Nanobody mutations against a ribosomal protein L18e/L15P domain-containing protein

Target, ribosomal protein L18e/L15P domain-containing protein from Pentapetalae: MRYVLRVFVSAKHMTAKVVEGNNGREVASASSVEHALRSAFEWGKGCDARAAASVGEVLAMRLKTEAPEVGVGGGVHLNVEKEIKKKSVDNGDKVWTVVNALRKRGIKVFVTDDHS

Starting nanobody binder, numbered sequentially along the chain: EVKLVESGGGLVQPGGSLRLSCAASGRTSGLIIMGWYRQTPGKQRDLVAGILPSGIAGYGDSVKGRFTISRDNTKNTVYLQMNSLKPEDTAVYYCAAADPRKLSEDGFPYWGQGTQVTVSS

Computed backbone of the complex, before any changes:
Amino acid sequence: MRYVLRVFVSAKHMTAKVVEGNNGREVASASSVEHALRSAFEWGKGCDARAAASVGEVLAMRLKTEAPEVGVGGGVHLNVEKEIKKKSVDNGDKVWTVVNALRKRGIKVFVTDDHS
Amino acid sequence: EVKLVESGGGLVQPGGSLRLSCAASGRTSGLIIMGWYRQTPGKQRDLVAGILPSGIAGYGDSVKGRFTISRDNTKNTVYLQMNSLKPEDTAVYYCAAADPRKLSEDGFPYWGQGTQVTVSS
């Protein structure tokens, strides 16, 4: 089973999801607009790098607790063509910020190239 | 199951400083979001500051540059250093916490009893 990181970025919001590669079933997710994150922080200037780092941190915590086969085990895959190259430079940088936050928390993140 | 105990409130003159503490106890492992809110009579609780286990912090616009939030994960304790205090900062200050590993529709399910901060001459 391959698990895939998907990151959805807008001007004001960000959601990162881990899904099963074969069927798209969501394994865990985190969003900059969740009540705990919105209530604790003012993201009113849009979805910045701090918001992206926070989303990655929360996703990592959820992976380790709710999906240990991913979060402690085999990790997640990032498709660069889909998640980076199809986004603006600024939004691609936010995806890398999520990846870095996951890695800081011990989540294995495997980067795949265009032909994958 | 998480208990929050605030301390450090009091009376201070304008321009003065106070440091608030909030100790979390119960079944936490130091992996919780914590924050400070304040409330004046007749108004909703306003965000003052929040902090993630990693140390990523956010501030309400009215306190940026004057207040600093920090945490000691080994003690499950969060601090709020309040400098350059103004009469407008007078309020009851509440510590709040949430476990980001658990879904919650209420935002922060855990709250302290509050500590009074009064800034006046």

All structures and binding outcomes here are computed predictions, not measurements.

1. Q: Binder Ile56, in CDR2, rests against target Arg50 and Ala53. Could you tell me whether mutating isoleucine 56 to threonine improves affinity? A: No, predicted affinity drops, and the starting design remains the incumbent. No reliable pose emerges. Threonine is smaller and more polar, so in this setting it probably gives up useful nonpolar contact.

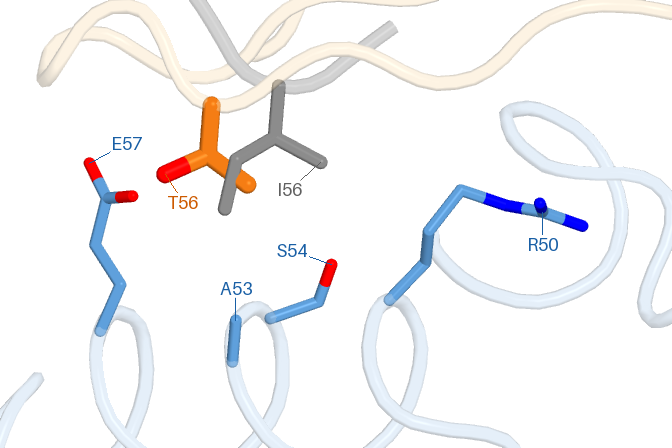
Isoleucine 56 to threonine, with the old side chain gray, the new one orange, and target Arg50, Ala53, Ser54 and Glu57 blue. Each close-up shows one of several predicted models, with close polar atoms joined by dashes; only those that persist from model to model count as bonds in the text.

2. Q: Binder Ser54 hydrogen-bonds to target Glu57. Binder Gly58 grazes target Phe41, while binder Asp106 and Gly107 skim target His35. Does binding suffer on mutating serine 54 to glutamate, glycine 58 to tyrosine, aspartate 106 to glutamine and glycine 107 to phenylalanine? A: Yes, predicted binding is severely compromised. The candidate cannot be placed with confidence. Repulsion between the new glutamate and target Glu57 is plausible, but any of the four mutations could contribute.

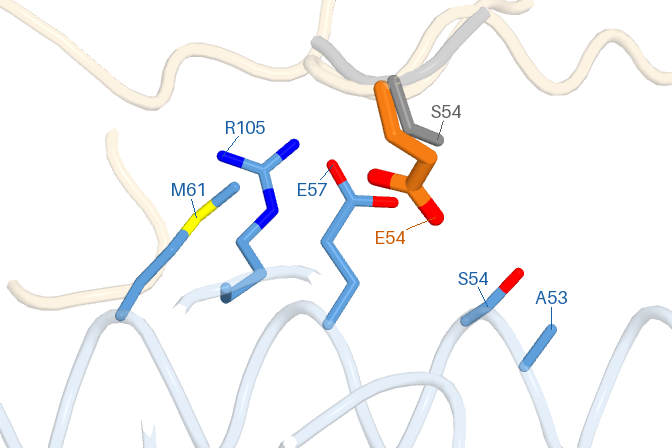
Serine 54 to glutamate, laid onto the earlier design's pose near target Glu57, Met61 and Arg105.

3. Q: Binder Ile56 meets target Arg50 and Ala53, binder Gly58 brushes target Phe41, and binder Phe108 lies on target Ala40. Summarise the consequence of isoleucine 56 to aspartate, glycine 58 to aspartate and phenylalanine 108 to histidine. A: Greatly reduced binding is predicted, with no dependable pose. Burying charged or polar groups means stripping away their water, a cost these partly nonpolar sites may not repay.

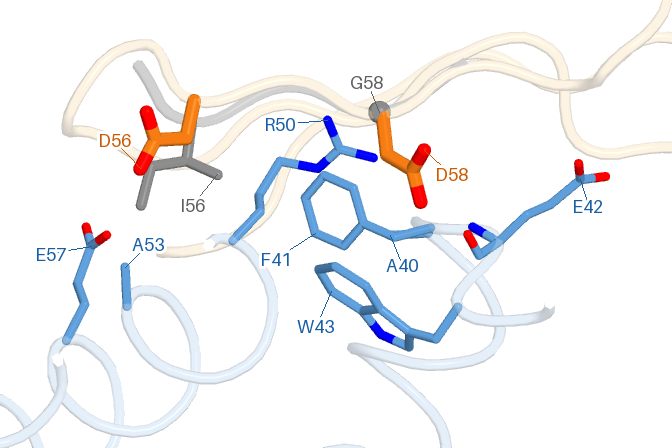
Isoleucine 56 and glycine 58 to aspartate, laid onto the earlier design's pose near target Ala40, Phe41, Arg50 and Ala53.

4. Q: Binder Gly58 makes only glancing contact with target Phe41. Does glycine 58 to serine, on its own, improve affinity? A: No, computed affinity falls. Without a trustworthy pose, contacts cannot explain the result. Serine may sacrifice glycine's backbone freedom without reaching a useful partner.

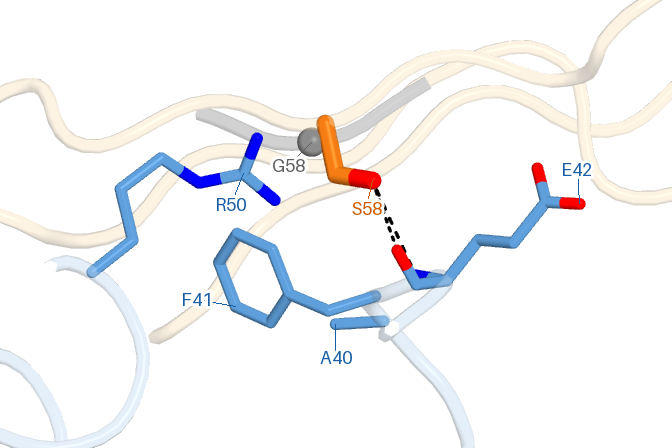
Glycine 58 to serine, beside target Ala40, Phe41 and Arg50.

5. Q: Binder Ser54, in CDR2, hydrogen-bonds to target Glu57 through both backbone and side chain. Tell me if serine 54 to glutamine compromises binding. A: Yes, modelled binding is badly compromised, and the pose is uncertain. A short hydroxyl can hold a carboxylate close to the backbone, whereas glutamine probably reaches too far to reproduce that arrangement.

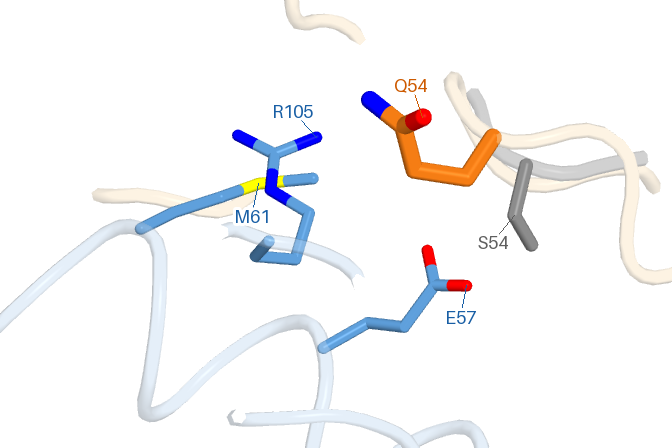
Serine 54 to glutamine, beside target Glu57, Met61 and Arg105.

6. Q: Binder Phe108, in CDR3, covers target Ala40. What is the binding consequence of phenylalanine 108 to histidine alone? A: Sharply reduced predicted binding, with no convincing pose. The smaller, more polar ring is probably a poor cover for alanine's methyl group. This mutation could by itself account for candidate 3, though that does not clear the aspartates.

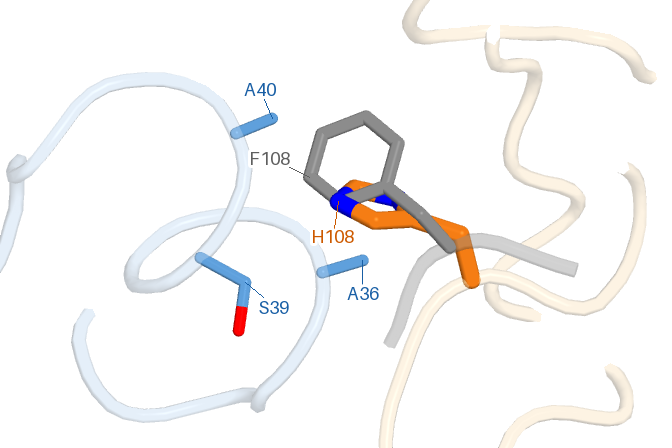
Phenylalanine 108 to histidine, beside target Ala36, Ser39 and Ala40.

7. Q: Binder Pro100, in CDR3, touches target Val58 and Met61, and its backbone hydrogen-bonds to target Arg62. Would you tell me whether proline 100 to isoleucine improves affinity? A: Yes, predicted affinity improves, and this candidate becomes the incumbent. Ile100 keeps the backbone bond and lies against target Met61 and Arg62. In CDR1, binder Ile32 gains target Val58 and Met61, and binder Ile33 gains target Ala36, while binder Pro53 and Arg101 lose target Met61. Replacing the rigid ring with a branched hydrophobe may let both loops settle against the target's helices.

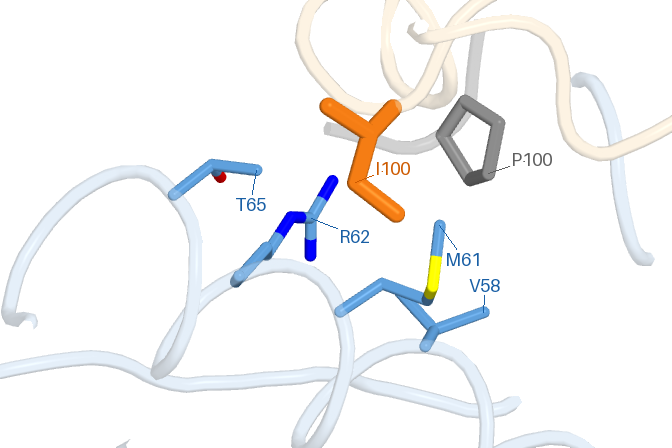
Proline 100 to isoleucine, among target Val58, Met61, Arg62 and Thr65.

8. Q: Binder Leu103 now contacts target Glu34, Ala36 and Val58, with backbone-to-backbone hydrogen bonds to His35 and Ala36. Binder Ile56 touches target Ala53, the backbone of binder Ala57 bonds to target Arg50, and binder Glu105 grazes target His35. Summarise the effect of isoleucine 56 to aspartate, alanine 57 to threonine, leucine 103 to threonine and glutamate 105 to glycine. A: Much weaker binding is expected. The pose shifts, and although Asp56 and Thr57 engage target Arg50, Thr103 retains neither leucine's packing nor its backbone bonds. Losing that anchor is a likely cause, but it is not tested separately.

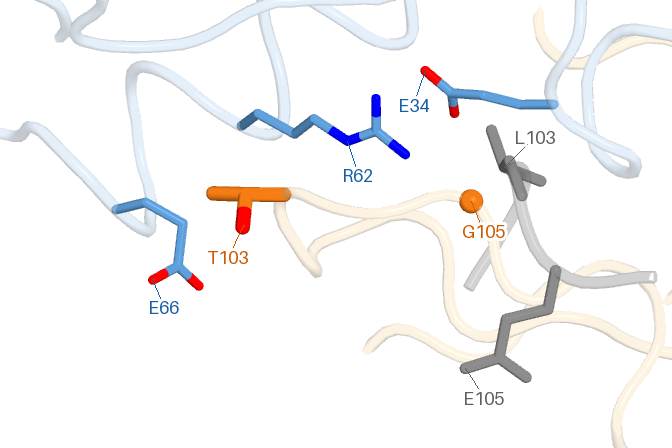
Leucine 103 to threonine and glutamate 105 to glycine, with the old binder laid onto the new pose near target Glu34, Arg62 and Glu66.

9. Q: Binder Leu52 sits against target Phe41, Ser54 and Glu57. Binder Ala57 bonds through its backbone to target Arg50, and binder Ser104 hydrogen-bonds to target Glu34. Does affinity improve with leucine 52 to methionine, alanine 57 to isoleucine and serine 104 to glycine? A: Yes, modelled affinity rises, and all three mutations carry forward. Met52 keeps leucine's partners and adds target Leu37, Ile57 preserves the backbone bond, and Gly104 gives up the bond to target Glu34. Binder Ile33 also gains target Phe41. Flexible methionine may fit this hydrophobic patch better, though the credit cannot be divided.

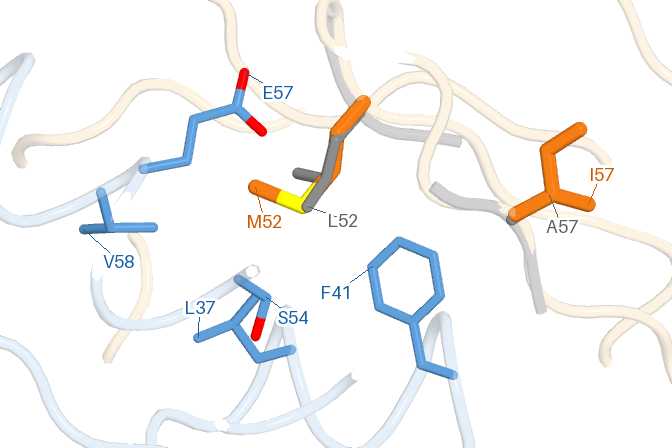
Leucine 52 to methionine and alanine 57 to isoleucine, with target Leu37, Phe41, Ser54 and Glu57.

10. Q: Binder Ile56 contacts target Phe41, Ala53 and Ser54, and binder Gly58 skims target Ala40, Phe41 and Arg50. Binder Gly30 and Glu105 graze target Met61 and His35, respectively. Tell me if glycine 30 to leucine, isoleucine 56 to threonine, glycine 58 to asparagine and glutamate 105 to threonine compromise binding. A: They don't; they strengthen predicted binding, and all four enter the incumbent. Asn58 hydrogen-bonds to target Arg50 and the Ala40 backbone, and nestles against target Phe41 and Cys47. Thr56 touches target Phe41 and Arg50, while Leu30 and Thr105 stay peripheral. Threonine 56 alone is unfavorable in candidate 1, so the asparagine's network or the changed surroundings may compensate.

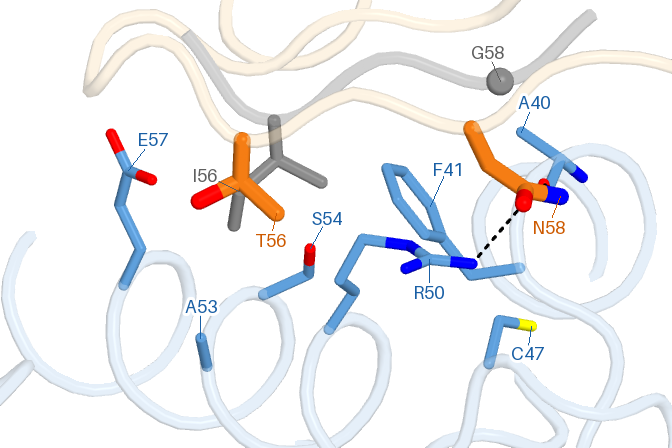
Isoleucine 56 to threonine and glycine 58 to asparagine, with target Ala40, Phe41, Cys47 and Arg50.

11. Q: Binder Thr56 leans on target Phe41 and Arg50. Binder Gly104 and Thr105 brush target His35, and binder Pro109 has no lasting contact. Summarise the consequence of threonine 56 to serine, glycine 104 to proline, threonine 105 to aspartate and proline 109 to alanine. A: Greatly reduced computed binding. Ser56 scarcely reaches target Phe41, none of the three new CDR3 residues holds a contact, and binder Asn58 loses target Cys47. Both the missing methyl group and altered loop geometry could matter.

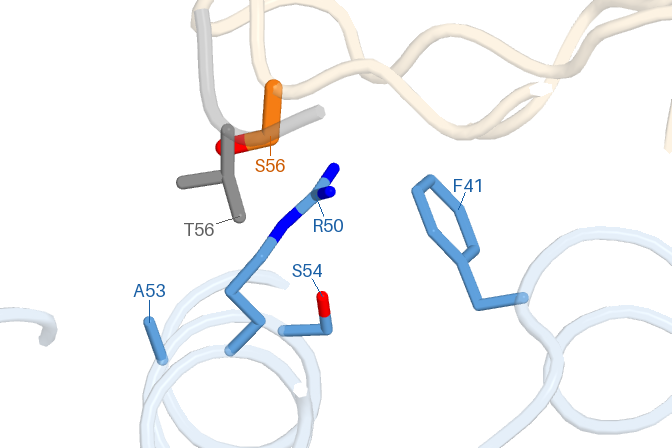
Threonine 56 to serine, beside target Phe41, Arg50 and Ala53.

12. Q: Binder Ile100 contacts target Met61, Arg62 and Thr65, binder Leu103 contacts target Glu34, Leu37 and Val58, and both make backbone hydrogen bonds. Binder Phe108 now covers target Ala36. Could you say whether isoleucine 100 to aspartate, leucine 103 to tyrosine and phenylalanine 108 to isoleucine improve affinity? A: No, predicted affinity drops steeply, and no reliable pose remains. Charging one hydrophobic anchor while reshaping two others probably spoils the fit of CDR3.

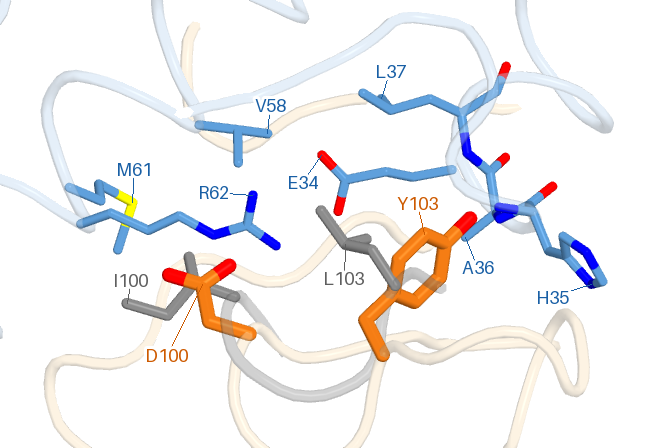
Leucine 103 to tyrosine and isoleucine 100 to aspartate, laid onto the earlier design's pose near target Glu34, Leu37, Val58, Met61 and Arg62.

13. Q: Binder Met52 lies against target Phe41, Ser54 and Glu57. Tell me if methionine 52 to phenylalanine compromises binding. A: Yes, heavily, according to the prediction. The ring keeps those partners and adds target Leu37 and Val58, but binder Ile33, Thr56 and Asn58 lose their packing against target Phe41, Arg50 and Cys47, respectively. A rigid, bulky ring seems to win its own contacts at its neighbours' expense.

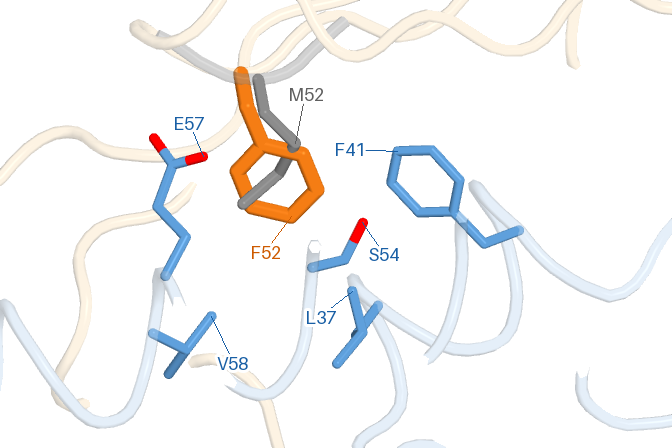
Methionine 52 to phenylalanine, among target Leu37, Phe41, Ser54, Glu57 and Val58.

14. Q: The backbone of binder Ile57 bonds to target Arg50. Binder Leu31 grazes target Met61, and binder Gly104 and Gly107 skim target His35. Sum up the effect of leucine 31 to isoleucine, isoleucine 57 to threonine, glycine 104 to proline and glycine 107 to aspartate. A: Much reduced modelled binding. Ile31 and Thr57 keep the old contacts, but Pro104 and Asp107 make no stable ones, and binder Thr56 loses target Phe41. Replacing two glycines may deny CDR3 its preferred shape, although no mutation is isolated here.

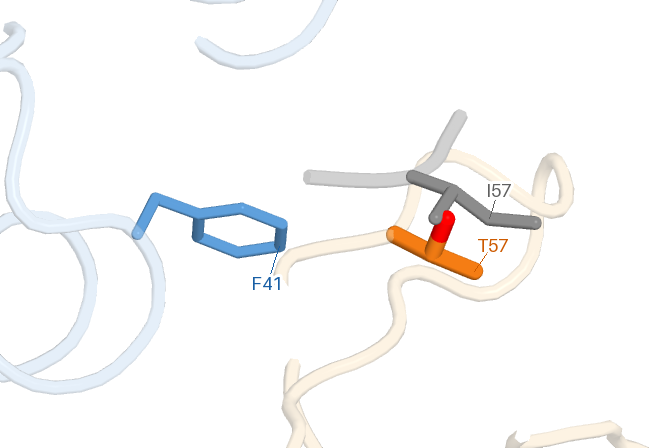
Isoleucine 57 to threonine, with target Phe41.

15. Q: Binder Pro53 presses on target Glu57, binder Ser54 hydrogen-bonds to it, and binder Gly104 brushes target His35. Please tell me whether proline 53 to alanine, serine 54 to glycine and glycine 104 to asparagine improve affinity. A: No, expected affinity drops. Ala53 makes only faint contact and Gly54 keeps just the backbone bond, while Asn104 gains target Glu34. A looser hold on target Glu57 is a plausible cause, though the change at 104 may contribute.

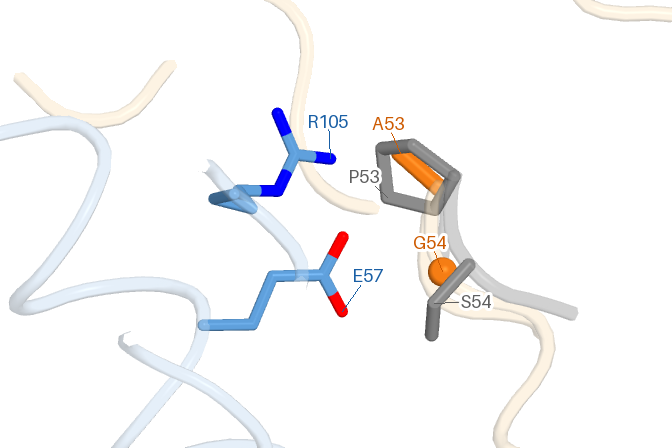
Serine 54 to glycine and proline 53 to alanine, beside target Glu57 and Arg105.

16. Q: Binder Gly104, in CDR3, hardly reaches target His35. Does glycine 104 to proline alone compromise binding? A: Yes, predicted binding is severely compromised. Proline makes the same faint contact, so its own contacts do not explain the loss. Elsewhere some contacts form, while binder Ile33 loses target Phe41 and binder Asn58 loses target Cys47. Proline probably strains the backbone beside binder Leu103, which could also account for candidates 11 and 14.

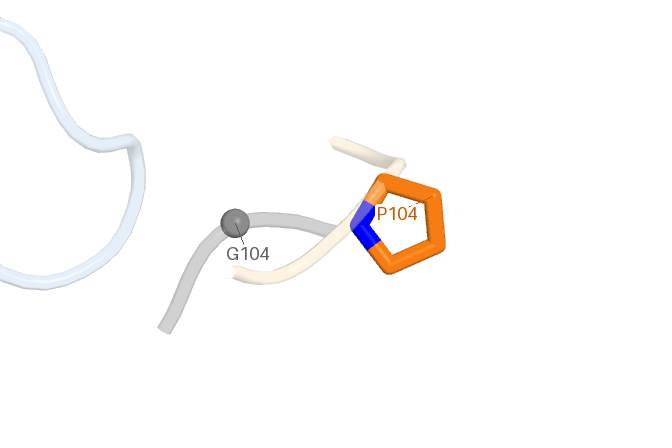
Glycine 104 to proline, with the old binder laid onto the new pose and no target residue close enough to draw.

17. Q: Binder Ser29, in CDR1, lightly touches target Met61. Summarise the binding consequence of serine 29 to aspartate. A: Essentially unaltered predicted binding, so the incumbent stays. Asp29 makes the same marginal contact, and its charge probably remains in water.

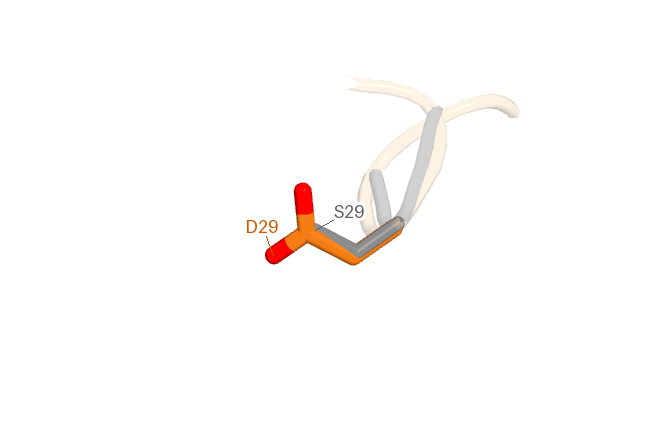
Serine 29 to aspartate, with no target residue close enough to draw.

The best design is candidate 10, which has a confidently modelled interface and is predicted to bind far better than the start. It carries glycine 30 to leucine, leucine 52 to methionine, isoleucine 56 to threonine, alanine 57 to isoleucine, glycine 58 to asparagine, proline 100 to isoleucine, serine 104 to glycine and glutamate 105 to threonine.

Final sequence: EVKLVESGGGLVQPGGSLRLSCAASGRTSLLIIMGWYRQTPGKQRDLVAGIMPSGTINYGDSVKGRFTISRDNTKNTVYLQMNSLKPEDTAVYYCAAADIRKLGTDGFPYWGQGTQVTVSS

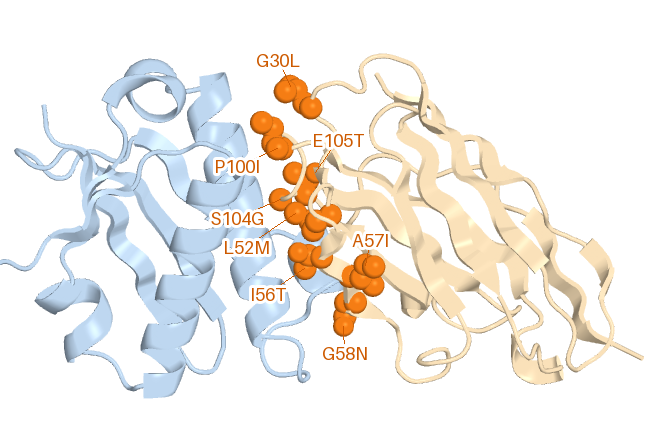
The whole final complex, with the target pale blue, the binder pale orange, and side chains that differ from the start as orange spheres.

Against this target, the predictions favor hydrophobic side chains along the helices. Binder Ile32 and Ile100 cover the area around target Met61, binder Ile33 and Phe108 cover target Ala36, and binder Met52 meets target Phe41. Binder Leu103 reaches target Leu37 and Val58 while pairing with the backbone of target His35 and Ala36. Of the retained mutations, only the isoleucine at 100 is shown to help on its own.

They also favor compact polar groups in CDR2: serine at binder position 54 for target Glu57, and asparagine at 58, accompanied by threonine at 56, for target Ala40, Phe41 and Arg50.

On the binder, they disfavor phenylalanine at 52, glutamine at 54, serine at 58, proline at 104 and histidine at 108. Acidic residues at 54, 56, 58 or 100 appear only in combinations predicted to bind much more weakly, whereas aspartate at peripheral position 29 is tolerated.